Biochemist: The target is the acyl carrier protein of the oxytetracycline polyketide synthase from Streptomyces rimosus.

Its sequence is: MTLLTLSDLLTLLRECAGEEESIDLGGDVEDVAFDALGYDSLALLNTVGRIERDYGVQLGDDAVEKATTPRALIEMTNASLTGASPSAGGAARDK

The starting design, an 82-residue minibinder, is: SYQRRLKRLLFFQYRRYLAEKASGKPDFYKVRFIFRSFRRLLKALKKEPVPVDEELLREFDRQLEEIEAFYLKVKAEYEANQ

Computed backbone of the complex, before any changes:
Amino acid sequence: MTLLTLSDLLTLLRECAGEEESIDLGGDVEDVAFDALGYDSLALLNTVGRIERDYGVQLGDDAVEKATTPRALIEMTNASLTGASPSAGGAARDK
Amino acid sequence: SYQRRLKRLLFFQYRRYLAEKASGKPDFYKVRFIFRSFRRLLKALKKEPVPVDEELLREFDRQLEEIEAFYLKVKAEYEANQ
């Protein structure tokens, strides 16, 4: 099990940036709100989807609403990874 | 589903817009985020292969027009004060 790091999140954020954005993630951004960084909700939804796929977790339909900073999204993700079980985390999965 | 998440975020951003407008002290960066988010979410919803109810799409189009008009007003006020 691999935890989400700030470095890995910043890579995903750069890949999911919207067409209209020139976004600088070079500074101390961990506690800067995504809206102040210039992200929009579609970019963040796509970032959440990448995290869910890459880390095998479900963050919930309200993840974009709840996680307003990089730190919050990292904490949400890692809490799911350390507290998740396959049966609890798989409620939306089909067999 | 992705479509459900798109609709959820559209509703969320519209409520954020209403709250920001009602505050009387709208924040430019927050309003810009709401507008850009709503516009791109609606564009993505319209591209979904499963059709969305047409009446709902018309309502989202009306909401986008409201948000855009408000954004342009807030942007003009912000730029005038720079």
């Amino acid at each position: 099990m691999t935890l989400l790091t700030l470095s890995d999140l910043l890579t995903l954020l750069r890949e999911c940036a919207g067409e209209e954005e020139s976004i600088d993630l070079g500074g101390d951004v961990e506690d800067v709100a995504f809206d102040a960084l210039g992200y929009d909700s579609l970019a963040l939804l796509n970032t959440v989807g990448r995290i869910e796929r890459d880390y095998g977790v479900q963050l919930g339909d309200d993840a974009v609403e709840k996680a307003t900073t990089p730190r919050a999204l990292i904490e949400m993700t890692n809490a799911s990874l350390t507290g998740a079980s396959p049966s609890a985390g798989g409620a939306a999965r089909d067999k | 589903s992705y479509q459900r998440r798109l609709k959820r975020l559209l509703f969320f951003q519209y409520r954020r817009y209403l709250a920001e407008k009602a505050s009387g002290k709208p924040d430019f960066y927050k309003v810009r985020f709401i507008f850009r988010s709503f516009r791109r979410l609606l564009k993505a919803l319209k591209k979904e292969p499963v059709p969305v109810d047409e009446e709902l799409l018309r309502e989202f189009d009306r909401q986008l027009e409201e948000i855009e008009a408000f954004y342009l007003k807030v942007k003009a006020e912000y730029e005038a004060n720079q």

What is the site like?

Structural biologist: It is acidic, with target D35, D40, E52, D61 and E65 surrounding S41 and the hydrophobic L42, L45 and V64. The binder's first two helices face it. All structures and outcomes here are computed, not measured.

Biochemist: The first trial edits the binder's first helix. What does F12L do?

Structural biologist: F12 rests against target E65. The design ranks about the same, so the start remains the parent, our running best. Leucine keeps that contact, suggesting the ring is dispensable.

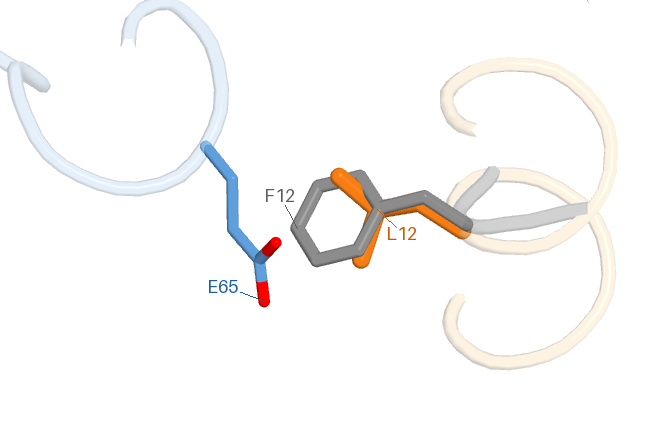
F12L beside target E65, with the old side chain gray, the new one orange and target residues blue. Throughout, dashed lines are the polar contacts of just the one model drawn; only those that persist from model to model count as bonds in the text.

Biochemist: And R39N, in the second helix?

Structural biologist: R39 forms a salt bridge with target E20. The edit ranks slightly better and is carried forward. Asparagine has no stable target partner, so the contacts don't explain the gain.

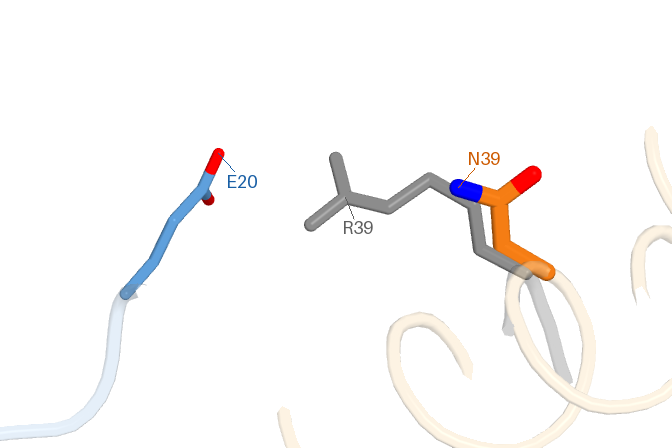
R39N with target E20.

Biochemist: What about R5Y/L9A/F33M?

Structural biologist: R5 pairs with target E52 and D61, L9 covers target L45 and V64, and F33 lies against target D35, Y39 and D40. This trial ranks far worse, with no reliable binding arrangement predicted. Losing salt bridges and hydrophobic bulk together may be responsible.

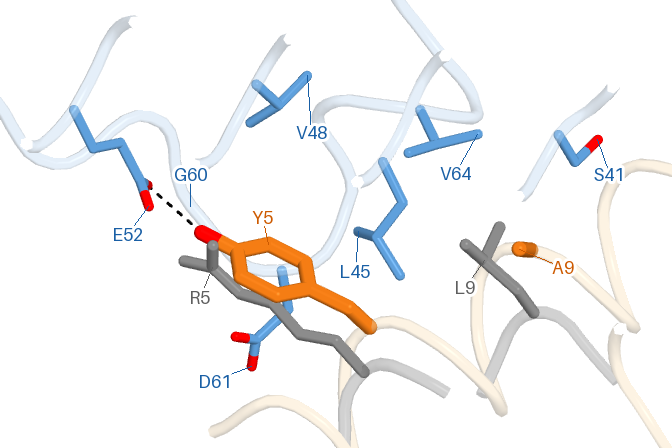
R5Y/L9A with target L45, E52, D61 and V64.

Biochemist: How does Y2T/R36H/S37L fare?

Structural biologist: Y2 touches target L45, R36 pairs with target E21, and S37 hydrogen-bonds to target S41. The design greatly underperforms in silico, and its placement is uncertain. Leucine cannot reproduce serine's side-chain hydrogen bonds, though any of these edits could contribute.

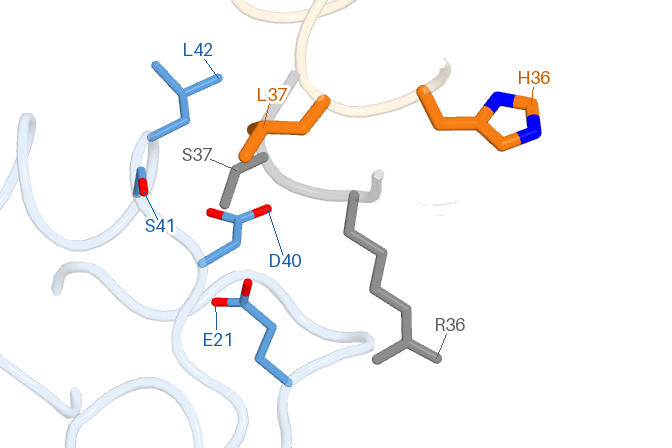
R36H/S37L with target E21, D40, S41 and L42.

Biochemist: And Y2N/R8D/F33Y?

Structural biologist: Y2 meets target L45, F33 the patch around target Y39, and R8 target D61, D62 and E65. The combination is predicted to diminish binding sharply, leaving no trustworthy model of the complex. Aspartate could be repelled by those acids, but its effect isn't isolated.

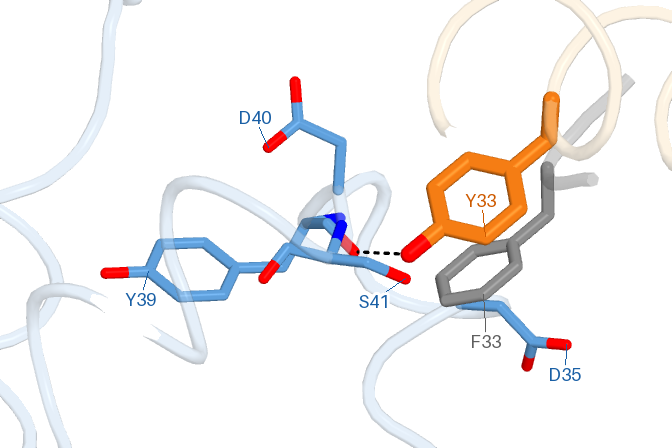
F33Y with target D35, Y39, D40 and S41.

Biochemist: What happens with R5Y/L9Y/F12S?

Structural biologist: These first-helix residues span target L45, E52, D61, V64 and E65. The design ranks far worse, and where it sits is unclear. Lost charge pairing or crowding at binder position 9 might explain that.

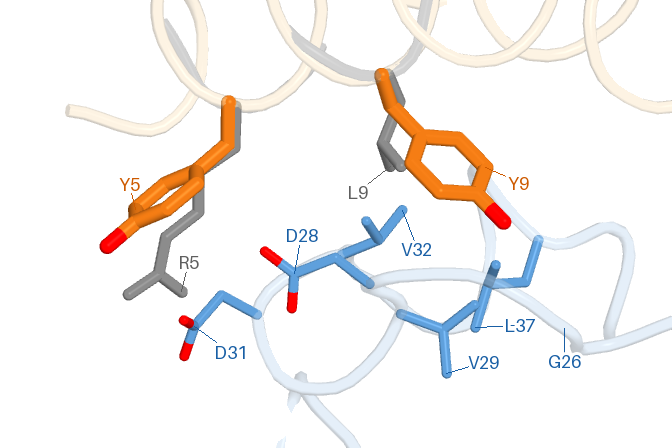
R5Y/L9Y, with the old binder laid onto the new pose, near target D28, V29, D31 and V32.

Biochemist: What about R8H alone?

Structural biologist: R8 touches target D61 and D62, hydrogen-bonds to the D61 backbone and forms a salt bridge with target E65. The edit is expected to reduce affinity. Histidine still touches both aspartates and hydrogen-bonds to E65, but being shorter, it may fit this patch less well.

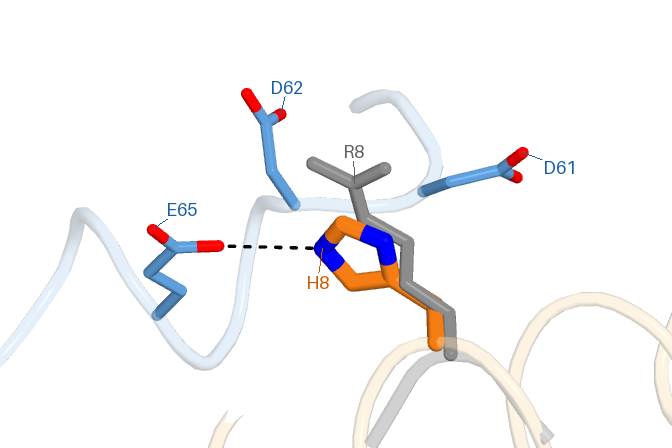
R8H with target D61, D62 and E65.

Biochemist: And L6I/R40S/A44M?

Structural biologist: L6 lies against target L45, R40 and A44 meet target L42, and R40 pairs with target D40. The ranking is essentially unchanged, and the parent stays. I6 only grazes L45, S40 hydrogen-bonds to D40, and S40 and M44 both touch L42. New contacts from binder Y2 and F33 may offset the losses.

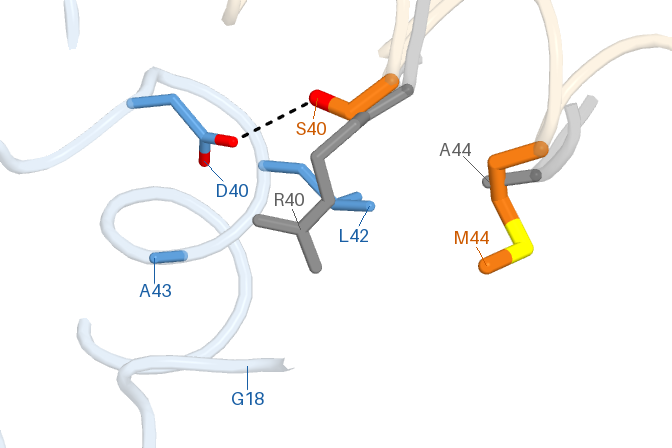
R40S/A44M with target G18, D40, L42 and A43.

Biochemist: How does R8Y/F33M compare?

Structural biologist: R8 engages target D61, D62 and E65, while F33 covers target D35, Y39 and D40. The pair outperforms the parent in silico and is kept. Tyrosine lies against all three of its acidic neighbours and hydrogen-bonds to E65; flexible methionine keeps phenylalanine's partners and adds target G38. A closer fit may help, though neither edit can take sole credit.

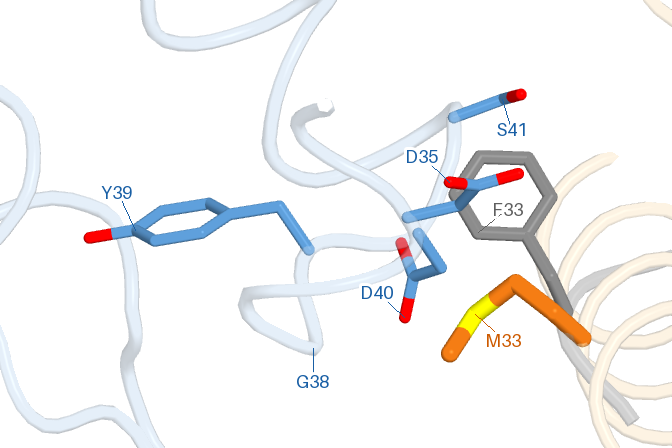
F33M with target D35, G38, Y39 and D40.

Biochemist: What does Y2V do?

Structural biologist: Y2, at the start of the first helix, leans on target L45. The edit ranks worse. Valine makes no lasting target contact, probably because it is too short.

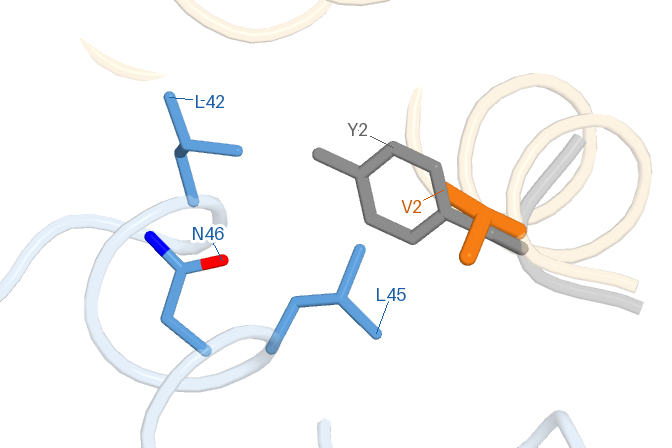
Y2V with target L42, L45 and N46.

Biochemist: And Y2R/K47A/E68R?

Structural biologist: Only Y2 has a steady partner, target L45; K47 in the second helix and E68 in the third have none. This trial underperforms in silico. R2 hydrogen-bonds to target N46 instead, which may not replace a ring against leucine, although the other edits could matter.

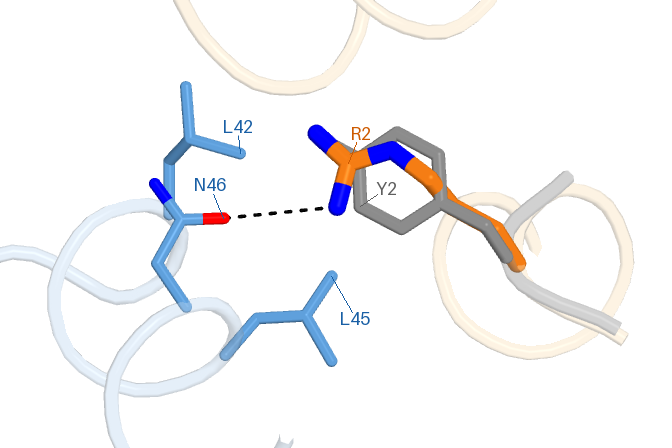
Y2R with target L42, L45 and N46.

Biochemist: What about Q3R/Q13N/F38V?

Structural biologist: Q13 hydrogen-bonds to target S41, while Q3 and F38 lack stable target contacts. The set is predicted to boost binding and becomes the parent. N13 keeps that bond, binder S37 regains one to S41, and binder L41 loses touch with it. R3 and V38 stay unengaged. The shorter amide may suit this polar spot, but the edits aren't separated.

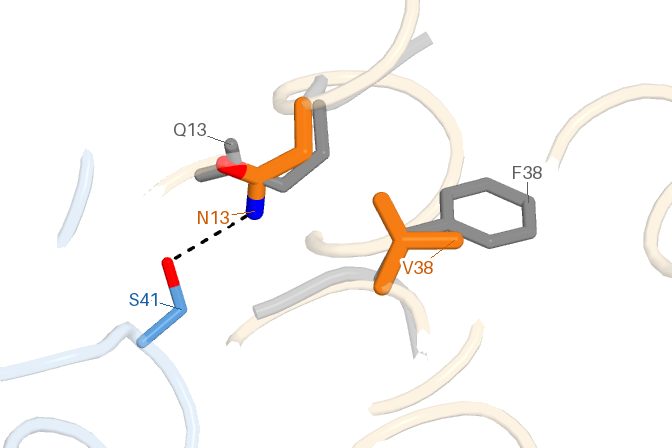
Q13N/F38V with target S41.

Biochemist: How does Y8R/F12L/E20Q do?

Structural biologist: Y8 covers target D61, D62 and E65, F12 also meets E65, and the binder's E20 has no steady target partner. The design ranks slightly worse. R8 pairs with E65 and touches D61 but not D62, while L12 keeps E65. Binder R16 and R36 lose salt bridges, which may contribute.

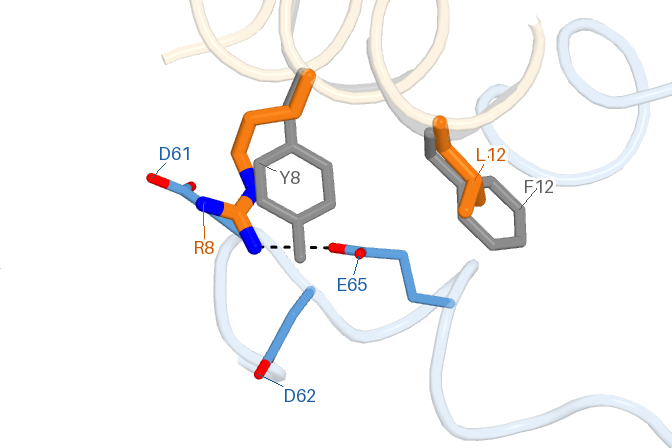
Y8R/F12L with target D61, D62 and E65.

Biochemist: And Y8R/F35H/E54P?

Structural biologist: Y8 holds the same acidic patch; F35 in the second helix and E54 in the third make no regular target contact. The result is about level with the parent, which stays. H35 and P54 remain unengaged, while R8 covers target D61, D62 and E65 and pairs with E65. Arginine can apparently stand in for tyrosine here.

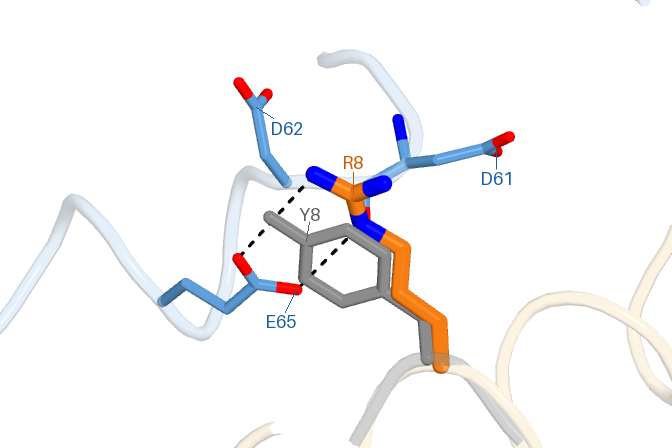
Y8R with target D61, D62 and E65.

Biochemist: What of Y8R/F12Y/N39R?

Structural biologist: Y8 and F12 share target E65, and N39 has no stable partner. This trial slightly underperforms in silico. R8 pairs with E65, Y12 touches it, and R39 recovers no salt bridge. R8 also misses target D62, so thinner coverage is one possible cause.

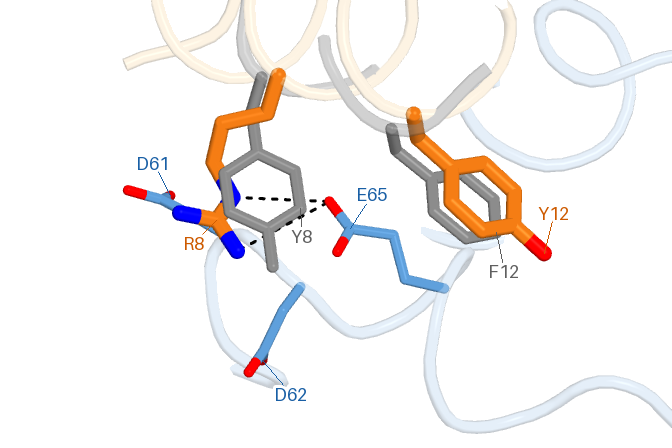
Y8R/F12Y with target D61, D62 and E65.

Biochemist: And Y8R/S37H?

Structural biologist: Y8 sits on the acidic patch, and S37 hydrogen-bonds to both backbone and side chain of target S41. The pair is expected to reduce affinity greatly. R8 pairs with target E65. H37 bonds to target D35 and S41, but the backbone bond disappears, as does binder N13's bond to S41. Other designs with Y8R lose little or nothing, so the bulkier histidine is the likelier cause.

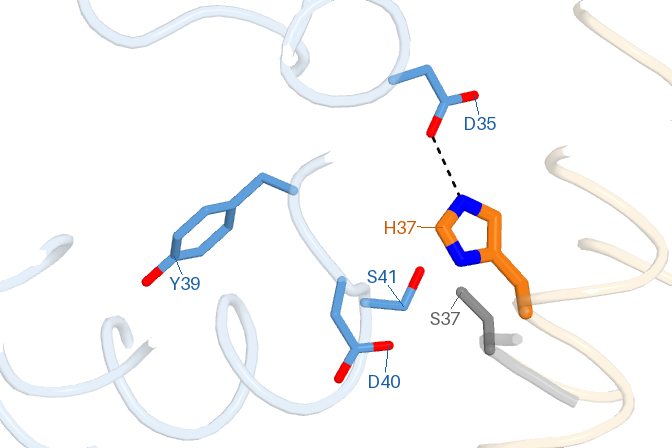
S37H with target D35, Y39, D40 and S41.

Biochemist: Which design comes out best overall?

Structural biologist: The one carrying Q3R/R8Y/Q13N/F33M/F38V/R39N. It ranks far better than the start, with a confidently predicted interface.

Its sequence is: SYRRRLKYLLFFNYRRYLAEKASGKPDFYKVRMIFRSVNRLLKALKKEPVPVDEELLREFDRQLEEIEAFYLKVKAEYEANQ

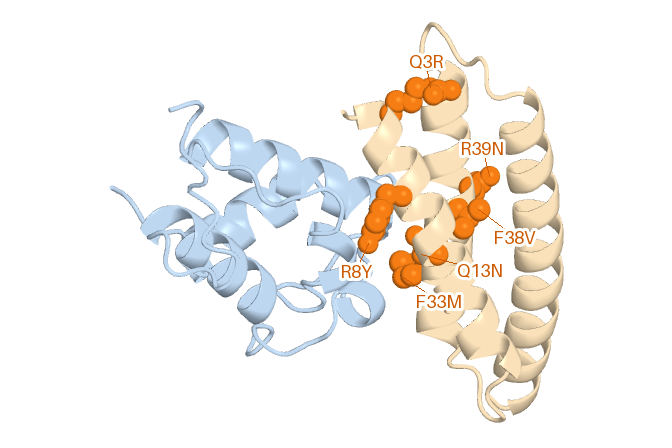
The final complex, target pale blue and binder pale orange, with side chains that differ from the start as orange spheres.

Biochemist: So what does this target want from a binder?

Structural biologist: The predictions favor a hydrophobic centre edged with arginines. Binder Y2, L6 and L9 cover target L45, and binder L41 meets target L42, while R4, R5, R15, R16, R36 and R40 on the binder pair with surrounding acids. They also favor tyrosine or arginine at position 8 and compact hydrogen-bonding residues, N13 and S37, facing target S41. Methionine fits at 33, and either phenylalanine or leucine at 12.

Not every salt bridge appears necessary, as binder positions 39 and 40 show. The predictions disfavor valine at 2 and histidine at 8. Less certainly, because those edits come in combinations, they argue against aspartate at 8, bulk at 37, and replacing R5 and L9 together.